Recognition of a Micromonas La-type domain by a nanobody

The starting design is a nanobody (VHH) that sits against a largely helical face of the HTH La-type RNA-binding domain-containing protein from Micromonas. Nothing here has been made or assayed: structures and binding effects alike are computed.

Target sequence: MRPTLKLCAMCSDCPSRTFDDATKTKLLNQIEFYFSDSNLPRDKFLRETVENDPDGFVDIALLVTFSRVRSLLGSYGRHCDGDLVAAVAGALDTSTLLTVSCDKQRVRRNSILRPRAEVDAEVEQRSLYVSPFPMDVTIDKLREFFSHHVEVLSIRLRRHALSKDFKGSIFIELESSTSCAVLLQNSHALEYEGANLTVMMKSQYLEKKKGTEP

Starting nanobody: QVQLVETGGGLVQAGGSLRLSCAASGRDFSSRIIAWFRQAPGTEREFVALIFGSRVIHYADSVKGRFVISRDNDKNMAYLQMNSLKSEDTAIYYCGALEFVDSGALLRAEGYDYWGQGTQVTVSS

Co-folded model of the target and the binder:
Amino acid sequence: MRPTLKLCAMCSDCPSRTFDDATKTKLLNQIEFYFSDSNLPRDKFLRETVENDPDGFVDIALLVTFSRVRSLLGSYGRHCDGDLVAAVAGALDTSTLLTVSCDKQRVRRNSILRPRAEVDAEVEQRSLYVSPFPMDVTIDKLREFFSHHVEVLSIRLRRHALSKDFKGSIFIELESSTSCAVLLQNSHALEYEGANLTVMMKSQYLEKKKGTEP
Amino acid sequence: QVQLVETGGGLVQAGGSLRLSCAASGRDFSSRIIAWFRQAPGTEREFVALIFGSRVIHYADSVKGRFVISRDNDKNMAYLQMNSLKSEDTAIYYCGALEFVDSGALLRAEGYDYWGQGTQVTVSS
């Protein structure tokens, strides 16, 4: 007796739900970022989630709880059910970096994650400190600003540990160490809302901070 | 909105056990990430454990193998079974639930918008 192949289940409980192409692209890019070398090595939660699965899969239902994904979903995301998960899985079908499971419920990174020390060393060479920015700045505004200068892969707003208030400075990761060198050379011309920006290597900033005493 | 209430804290000898409970009010408990954090005097809240659905469970390295997180969606309860307690486990334990956050913030207190009032756990030697 031959085993019967199980076909992927499709949710039929809701009207057909499709995303427009812009939403699909934004979802694809965001979820690829989560599994990328720019995020996965330092995201202990997601990395351990991947490692805890024998085949490296992560539930899409989990990913749609992330605030950035919820923001991209907008009104589509008011109902977190199997139809929504399958629709998000459909947005990922074109990815060369990710594989969606047969049941449309889970996703994994295609490539094995390299040792963290190797990845961290490469990221450090393309990381910058930038200040100052207004207290109300958003990642979307920052991404738009930097898009006129350089490809930015990650932006992290620096916050005080206790108050959680924005410190007015950020860490950014660029596509290459060459891009960092170019931005550093041209940093005297960089302004954000009338303030001249200070730009330095993230490692240089951290070393200066370590050597500074109150 | 979500309200969270922790119970089950107390004084216990090293090596003993306690079970903390987190009662949640509000909608969508079953679809939420629920986490336990703890805070010792003079420190920031630190991550202890989280649970999402039936299979996404994470522990801080300091409690792996000793603590077990679980949930009962019918009762809107989350639990933290703490075994083999040590003096360094002494802290106020908080149950947190998230508004949506980036995945990198799930292991940090700043990623959570809703907190209970906390329950004290004191481990004597």

Numbering is sequential along each chain and follows no antibody scheme. The binder's Leu50, His58, Leu106 and Leu107 gather around target Phe45, while its Phe52 covers a neighbouring patch. In CDR3, Val101 pairs its backbone with that of target Ser67. Salt bridges join binder Arg55 to target Asp59 and binder Asp61 to target Lys44. Each step modifies the parent, the best design so far, and is compared with it.

1. Phe52Ala removes the CDR2 ring that lies against target Ala61, Leu62 and Thr65. The substitution is predicted to weaken binding, and the parent stays. The variant cannot be placed reliably on the target, but a methyl group is probably too small to cover this largely nonpolar patch.

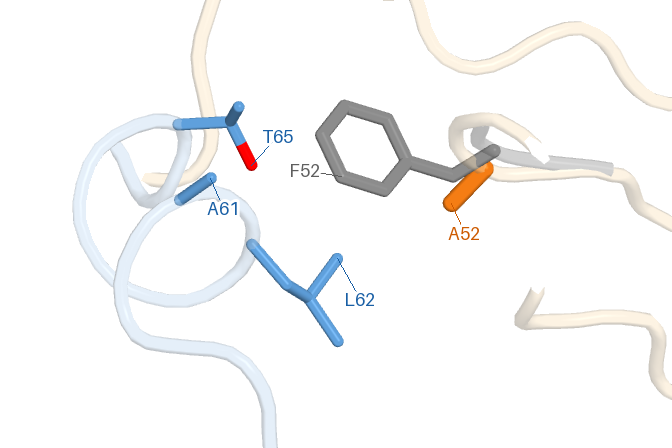
Phe52Ala laid onto the parent's pose beside target Ala61, Leu62 and Thr65, with the old side chain gray, the new one orange and target residues blue. These views use one predicted model apiece and draw its polar contacts as dashes; the description keeps to bonds found in a majority of the models.

2. Phe52Tyr/Leu106Tyr adds a hydroxyl to the same ring and replaces a CDR3 leucine that touches target Phe45. The pair is inferior by the score and is dropped. Its binding geometry is uncertain. Burying a hydroxyl without a partner is costly, and tyrosine is bulkier than leucine, so either substitution could be responsible.

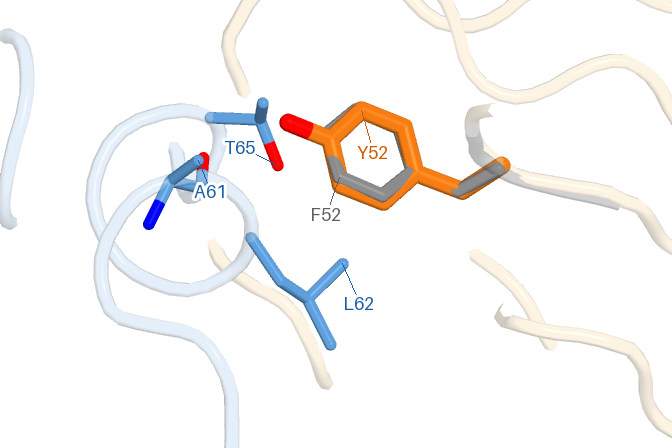
Phe52Tyr laid onto the parent's pose, with target Ala61, Leu62 and Thr65.

3. Val56Thr/His58Asn alters two CDR2 residues. Val56 rests on target Leu62, while His58 lies against target Phe45, Glu48 and Thr49 and hydrogen-bonds to the last two. Together the substitutions are predicted to strengthen binding, and the variant becomes the parent. Both new residues touch Phe45, and Asn58 keeps the bond to Glu48. A compact polar pair may fit better beside the ring, though this step cannot divide the credit.

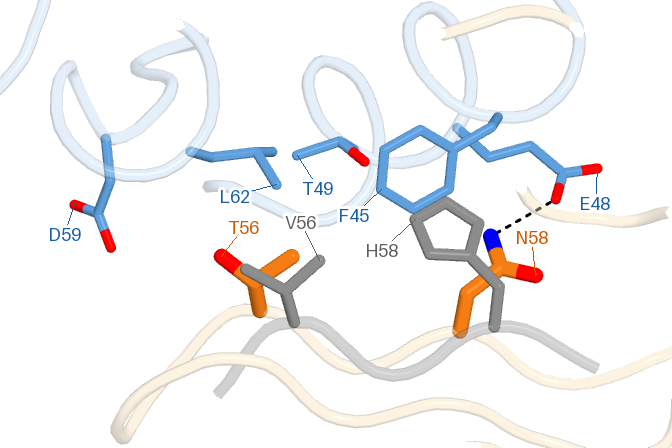
Val56Thr/His58Asn with target Phe45, Glu48, Thr49, Asp59 and Leu62.

4. Leu107Val shortens a CDR3 side chain that meets target Lys44 and Phe45. By the score the variant is far inferior, so Leu107 remains. No dependable pose emerges. Valine is also nonpolar but branches closer to the backbone, which suggests that leucine's reach and shape matter here.

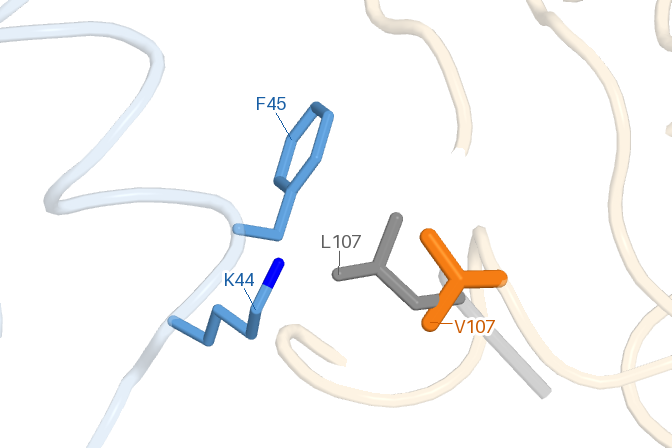
Leu107Val beside target Lys44 and Phe45.

5. Tyr59Ile/Ser103Asn replaces a CDR2 tyrosine with no lasting target contact and a CDR3 serine that hydrogen-bonds to target Asp43 and touches Phe66. This combination is predicted to weaken binding and is set aside. The model leaves its placement unresolved, so contacts cannot explain the loss or assign it to either substitution.

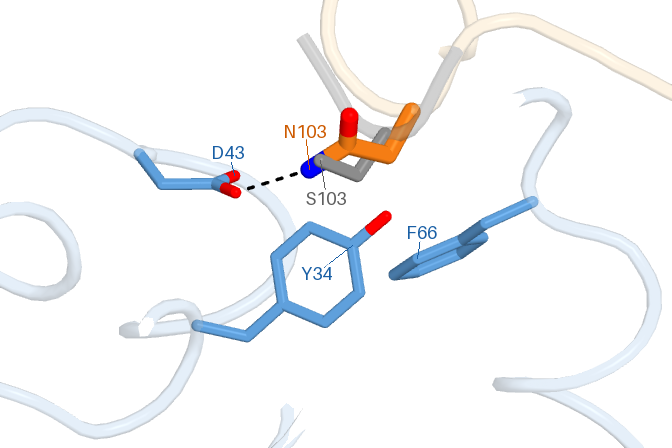
Ser103Asn with target Tyr34, Asp43 and Phe66.

6. Val101Ser puts a small polar side chain where the CDR3 backbone hydrogen-bonds to the backbone of target Thr65 and Ser67. The result is superior by the score and is carried forward. Ser101 keeps both bonds. Elsewhere, the backbone of binder Ile57 gains a hydrogen bond to target Asn52, and binder Asp61 recovers the salt bridge to target Lys44, which had lapsed in the parent. Losing valine's branch may let the whole nanobody settle more favorably.

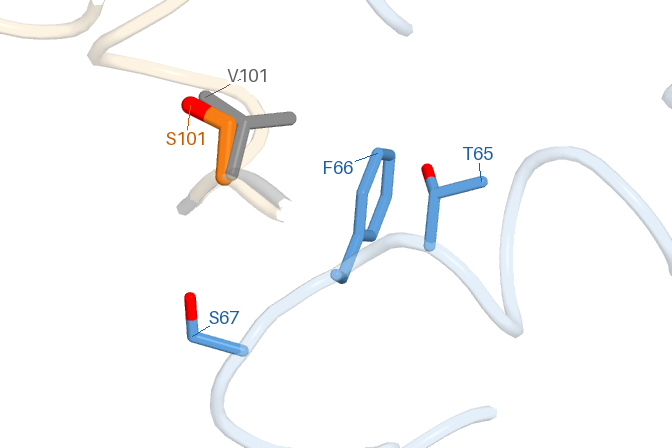
Val101Ser alongside target Thr65, Phe66 and Ser67.

7. Arg55Phe/Leu106Phe introduces two aromatic rings. Binder Arg55 pairs with target Asp59 and lies against target Arg106 despite their like charges, while binder Leu106 touches target Phe45. The change is predicted to weaken binding, and the parent stands. Phe106 reaches target Phe45 and Phe66, but Phe55 finds no stable partner. Binder Thr56 also leaves Phe45, and Asp61 loses its salt bridge. The added aromatic contact apparently fails to repay these losses.

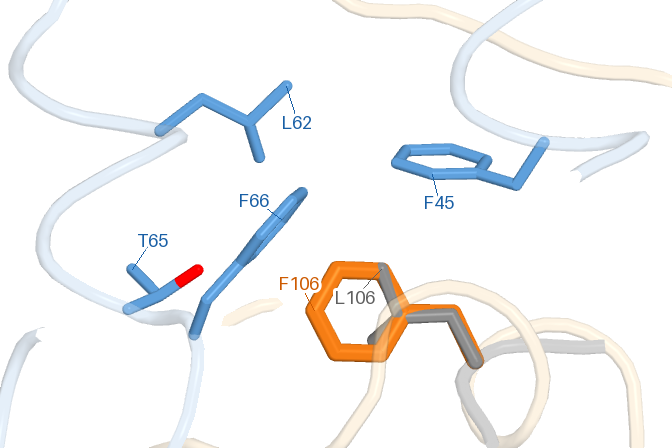
Leu106Phe among target Phe45, Leu62, Thr65 and Phe66.

8. Phe100Ile/Ser103Asn exchanges the CDR3 ring that rests on target Thr65 and Arg70, along with the serine that meets target Asp43 and Phe66. Predicted binding is about the same, and the parent is retained. Ile100 lies against target Ser67 and Arg70, and Asn103 reproduces the serine's contacts. Both replacements seem tolerated, although opposing effects could be cancelling.

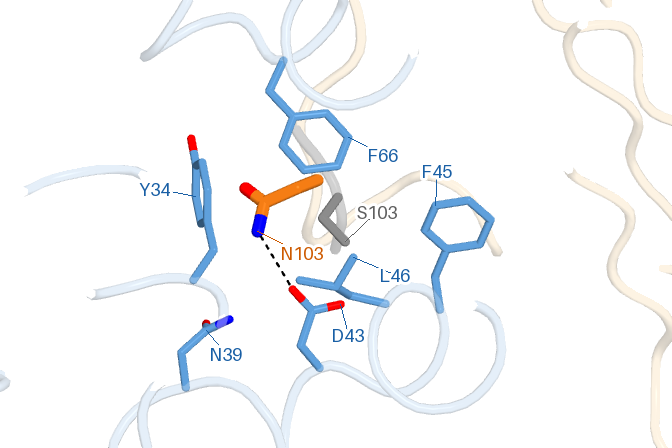
Ser103Asn with target Tyr34, Asn39, Asp43, Phe45, Leu46 and Phe66.

9. Asp28Thr/Asn58His changes a CDR1 residue with no persistent target contact and restores histidine where Asn58 touches target Phe45 and bonds to Glu48. Inferior by the score, the variant is discarded. His58 regains its packing and hydrogen bonds with target Glu48 and Thr49, but binder Asp61 loses both its bridge to Lys44 and its proximity to the like-charged Glu48. The lost bridge may outweigh the local gains, though Thr28 could also contribute.

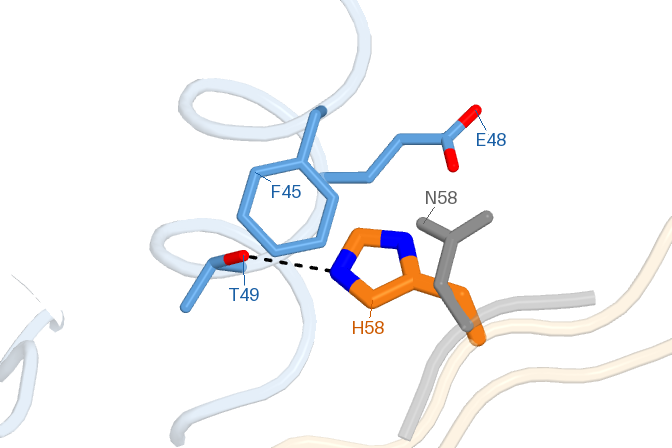
Asn58His against target Phe45, Glu48 and Thr49.

10. Ser103Asp places a carboxylate at the position that hydrogen-bonds to target Asp43 and touches Phe66. It is predicted to weaken binding greatly and is not kept. Asp103 gives up both contacts, instead touching and hydrogen-bonding to target Tyr34. The likely cause is charge: ionized aspartate cannot donate a hydrogen bond to Asp43, and the two acids repel.

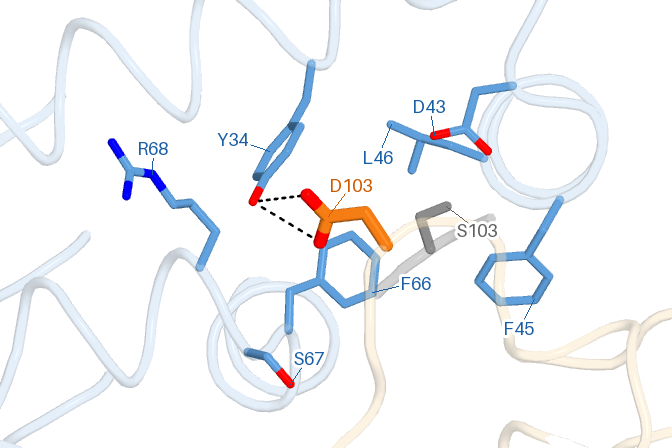
Ser103Asp with target Tyr34, Asp43, Phe45, Leu46, Phe66, Ser67 and Arg68.

11. Arg55Ser/Leu107Thr puts small hydroxyl-bearing residues in place of the arginine paired with target Asp59 and the leucine on target Lys44 and Phe45. The variant is far inferior by the score, leaving the parent in place. Ser55 only grazes Asp59, Thr107 holds no consistent contact, and binder Thr56 slips off Phe45. Lost charge pairing and lost nonpolar packing may both contribute, the latter in keeping with step 4.

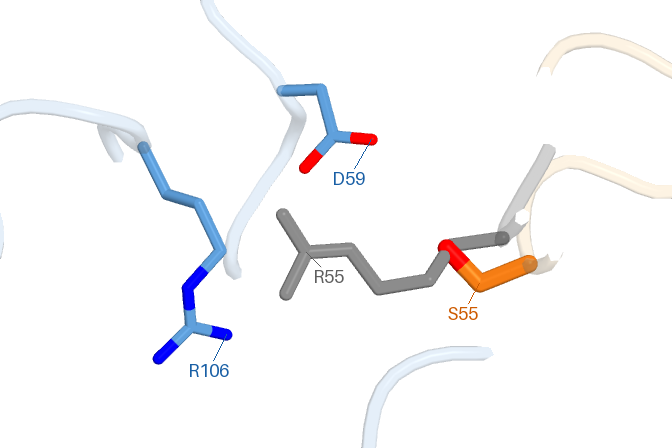
Arg55Ser near target Asp59 and Arg106.

12. Asn58His, now alone, replaces the amide that touches target Phe45 and bonds to Glu48. The substitution is predicted to weaken binding, so asparagine stays. Histidine again adds contacts with target Glu48 and Thr49, and binder Asp61 again loses its bridge to Lys44. The starting design has both His58 and that bridge, so the two can coexist, but in this parent the larger ring may disturb the wider fit. The loss in step 9 thus needs no contribution from Thr28.

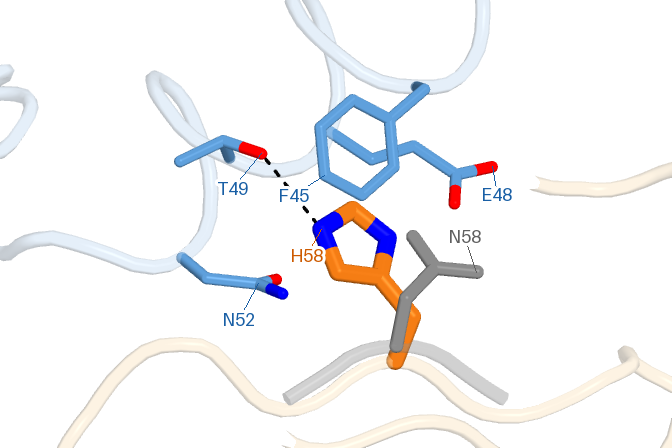
Asn58His with target Phe45, Glu48, Thr49 and Asn52.

13. Leu98Val/Ser103Asn shortens a CDR3 residue that has no regular contact with the target and replaces the serine at target Asp43 and Phe66. The pair is predicted to strengthen binding and passes into the parent. Val98 likewise makes no steady contact. Asn103 keeps the serine's partners and also touches target Tyr34, while the backbone of binder Asp102 gains a hydrogen bond to target Ser67. Either the extra packing or an indirect adjustment of the loop could underlie the gain.

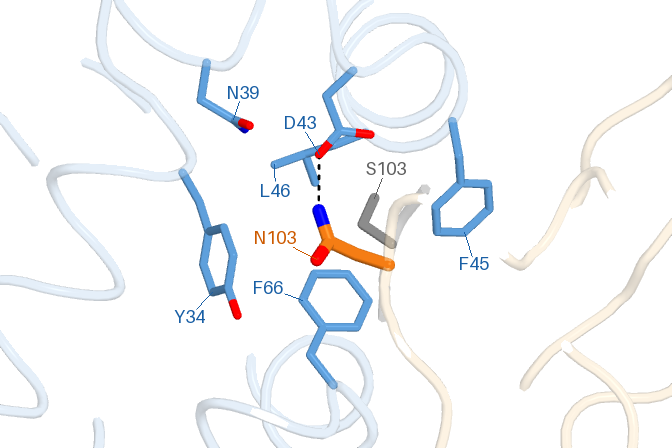
Ser103Asn amid target Tyr34, Asn39, Asp43, Phe45, Leu46 and Phe66.

14. Ser101Lys brings a long, charged side chain to the residue whose backbone bonds to target Thr65 and Ser67. By the score this is far inferior, and serine is retained. Lys101 keeps only the bond to Thr65, and binder Asp102 also loses its bond to Ser67. Since both valine and serine allow pairing with Ser67, lysine's length or charge probably pushes the backbones apart.

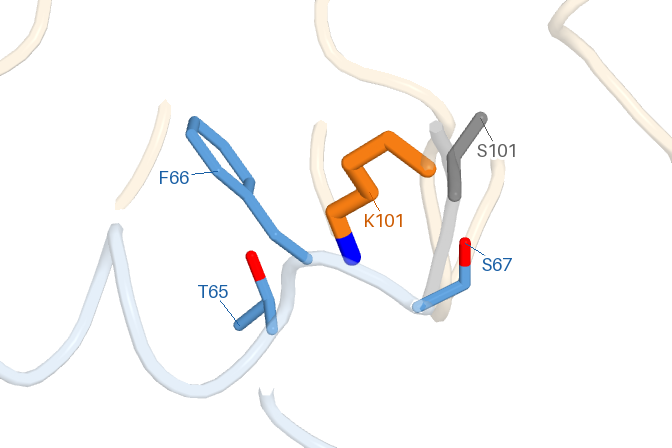
Ser101Lys alongside target Thr65, Phe66 and Ser67.

15. Asn103Ser returns serine to the position where asparagine touches target Tyr34 and Phe66 and bonds to Asp43. Predicted binding is essentially unchanged, and the parent keeps Asn103. Serine holds Asp43 and Phe66, while the Tyr34 contact and the bond from binder Asp102 to target Ser67 disappear, apparently at little cost. This points to Leu98Val as the main source of the gain in step 13, perhaps through loop shape, since direct contacts do not explain it.

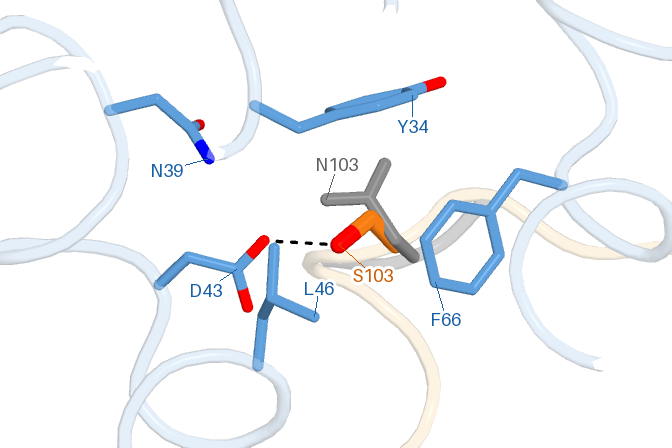
Asn103Ser with target Tyr34, Asn39, Asp43, Leu46 and Phe66.

The best design overall comes from step 13 and carries Val56Thr/His58Asn/Leu98Val/Val101Ser/Ser103Asn. It is far superior to the starting design by the score, and its interface is modelled with confidence.

Final nanobody: QVQLVETGGGLVQAGGSLRLSCAASGRDFSSRIIAWFRQAPGTEREFVALIFGSRTINYADSVKGRFVISRDNDKNMAYLQMNSLKSEDTAIYYCGAVEFSDNGALLRAEGYDYWGQGTQVTVSS

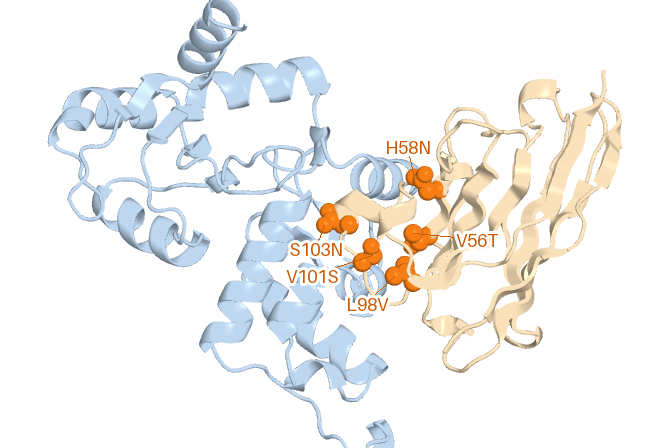
The whole final complex, with the target pale blue, the binder pale orange and the side chains that differ from the start as orange spheres.

The predictions favor a binder that encloses target Phe45 with leucines at 50, 106 and 107 and covers target Ala61, Leu62 and Thr65 with phenylalanine at 52. Beside this nonpolar core they favor the compact polar pair Thr56 and Asn58, with asparagine preferred even though histidine makes more contacts. The best design also keeps the salt bridges from Arg55 to target Asp59 and from Asp61 to target Lys44, although no step isolates their value.

In CDR3, the predictions favor a small residue at 101, where the backbone pairs with target Thr65 and Ser67, and a neutral hydrogen-bond donor, serine or asparagine, at 103 facing target Asp43. Valine at 98 appears to help indirectly, and position 100 seems to accept isoleucine as well as phenylalanine. The changes to avoid for the sake of predicted binding are stripping the ring from 52 and, above all, shortening Leu107, placing lysine at 101 or setting an acid at 103.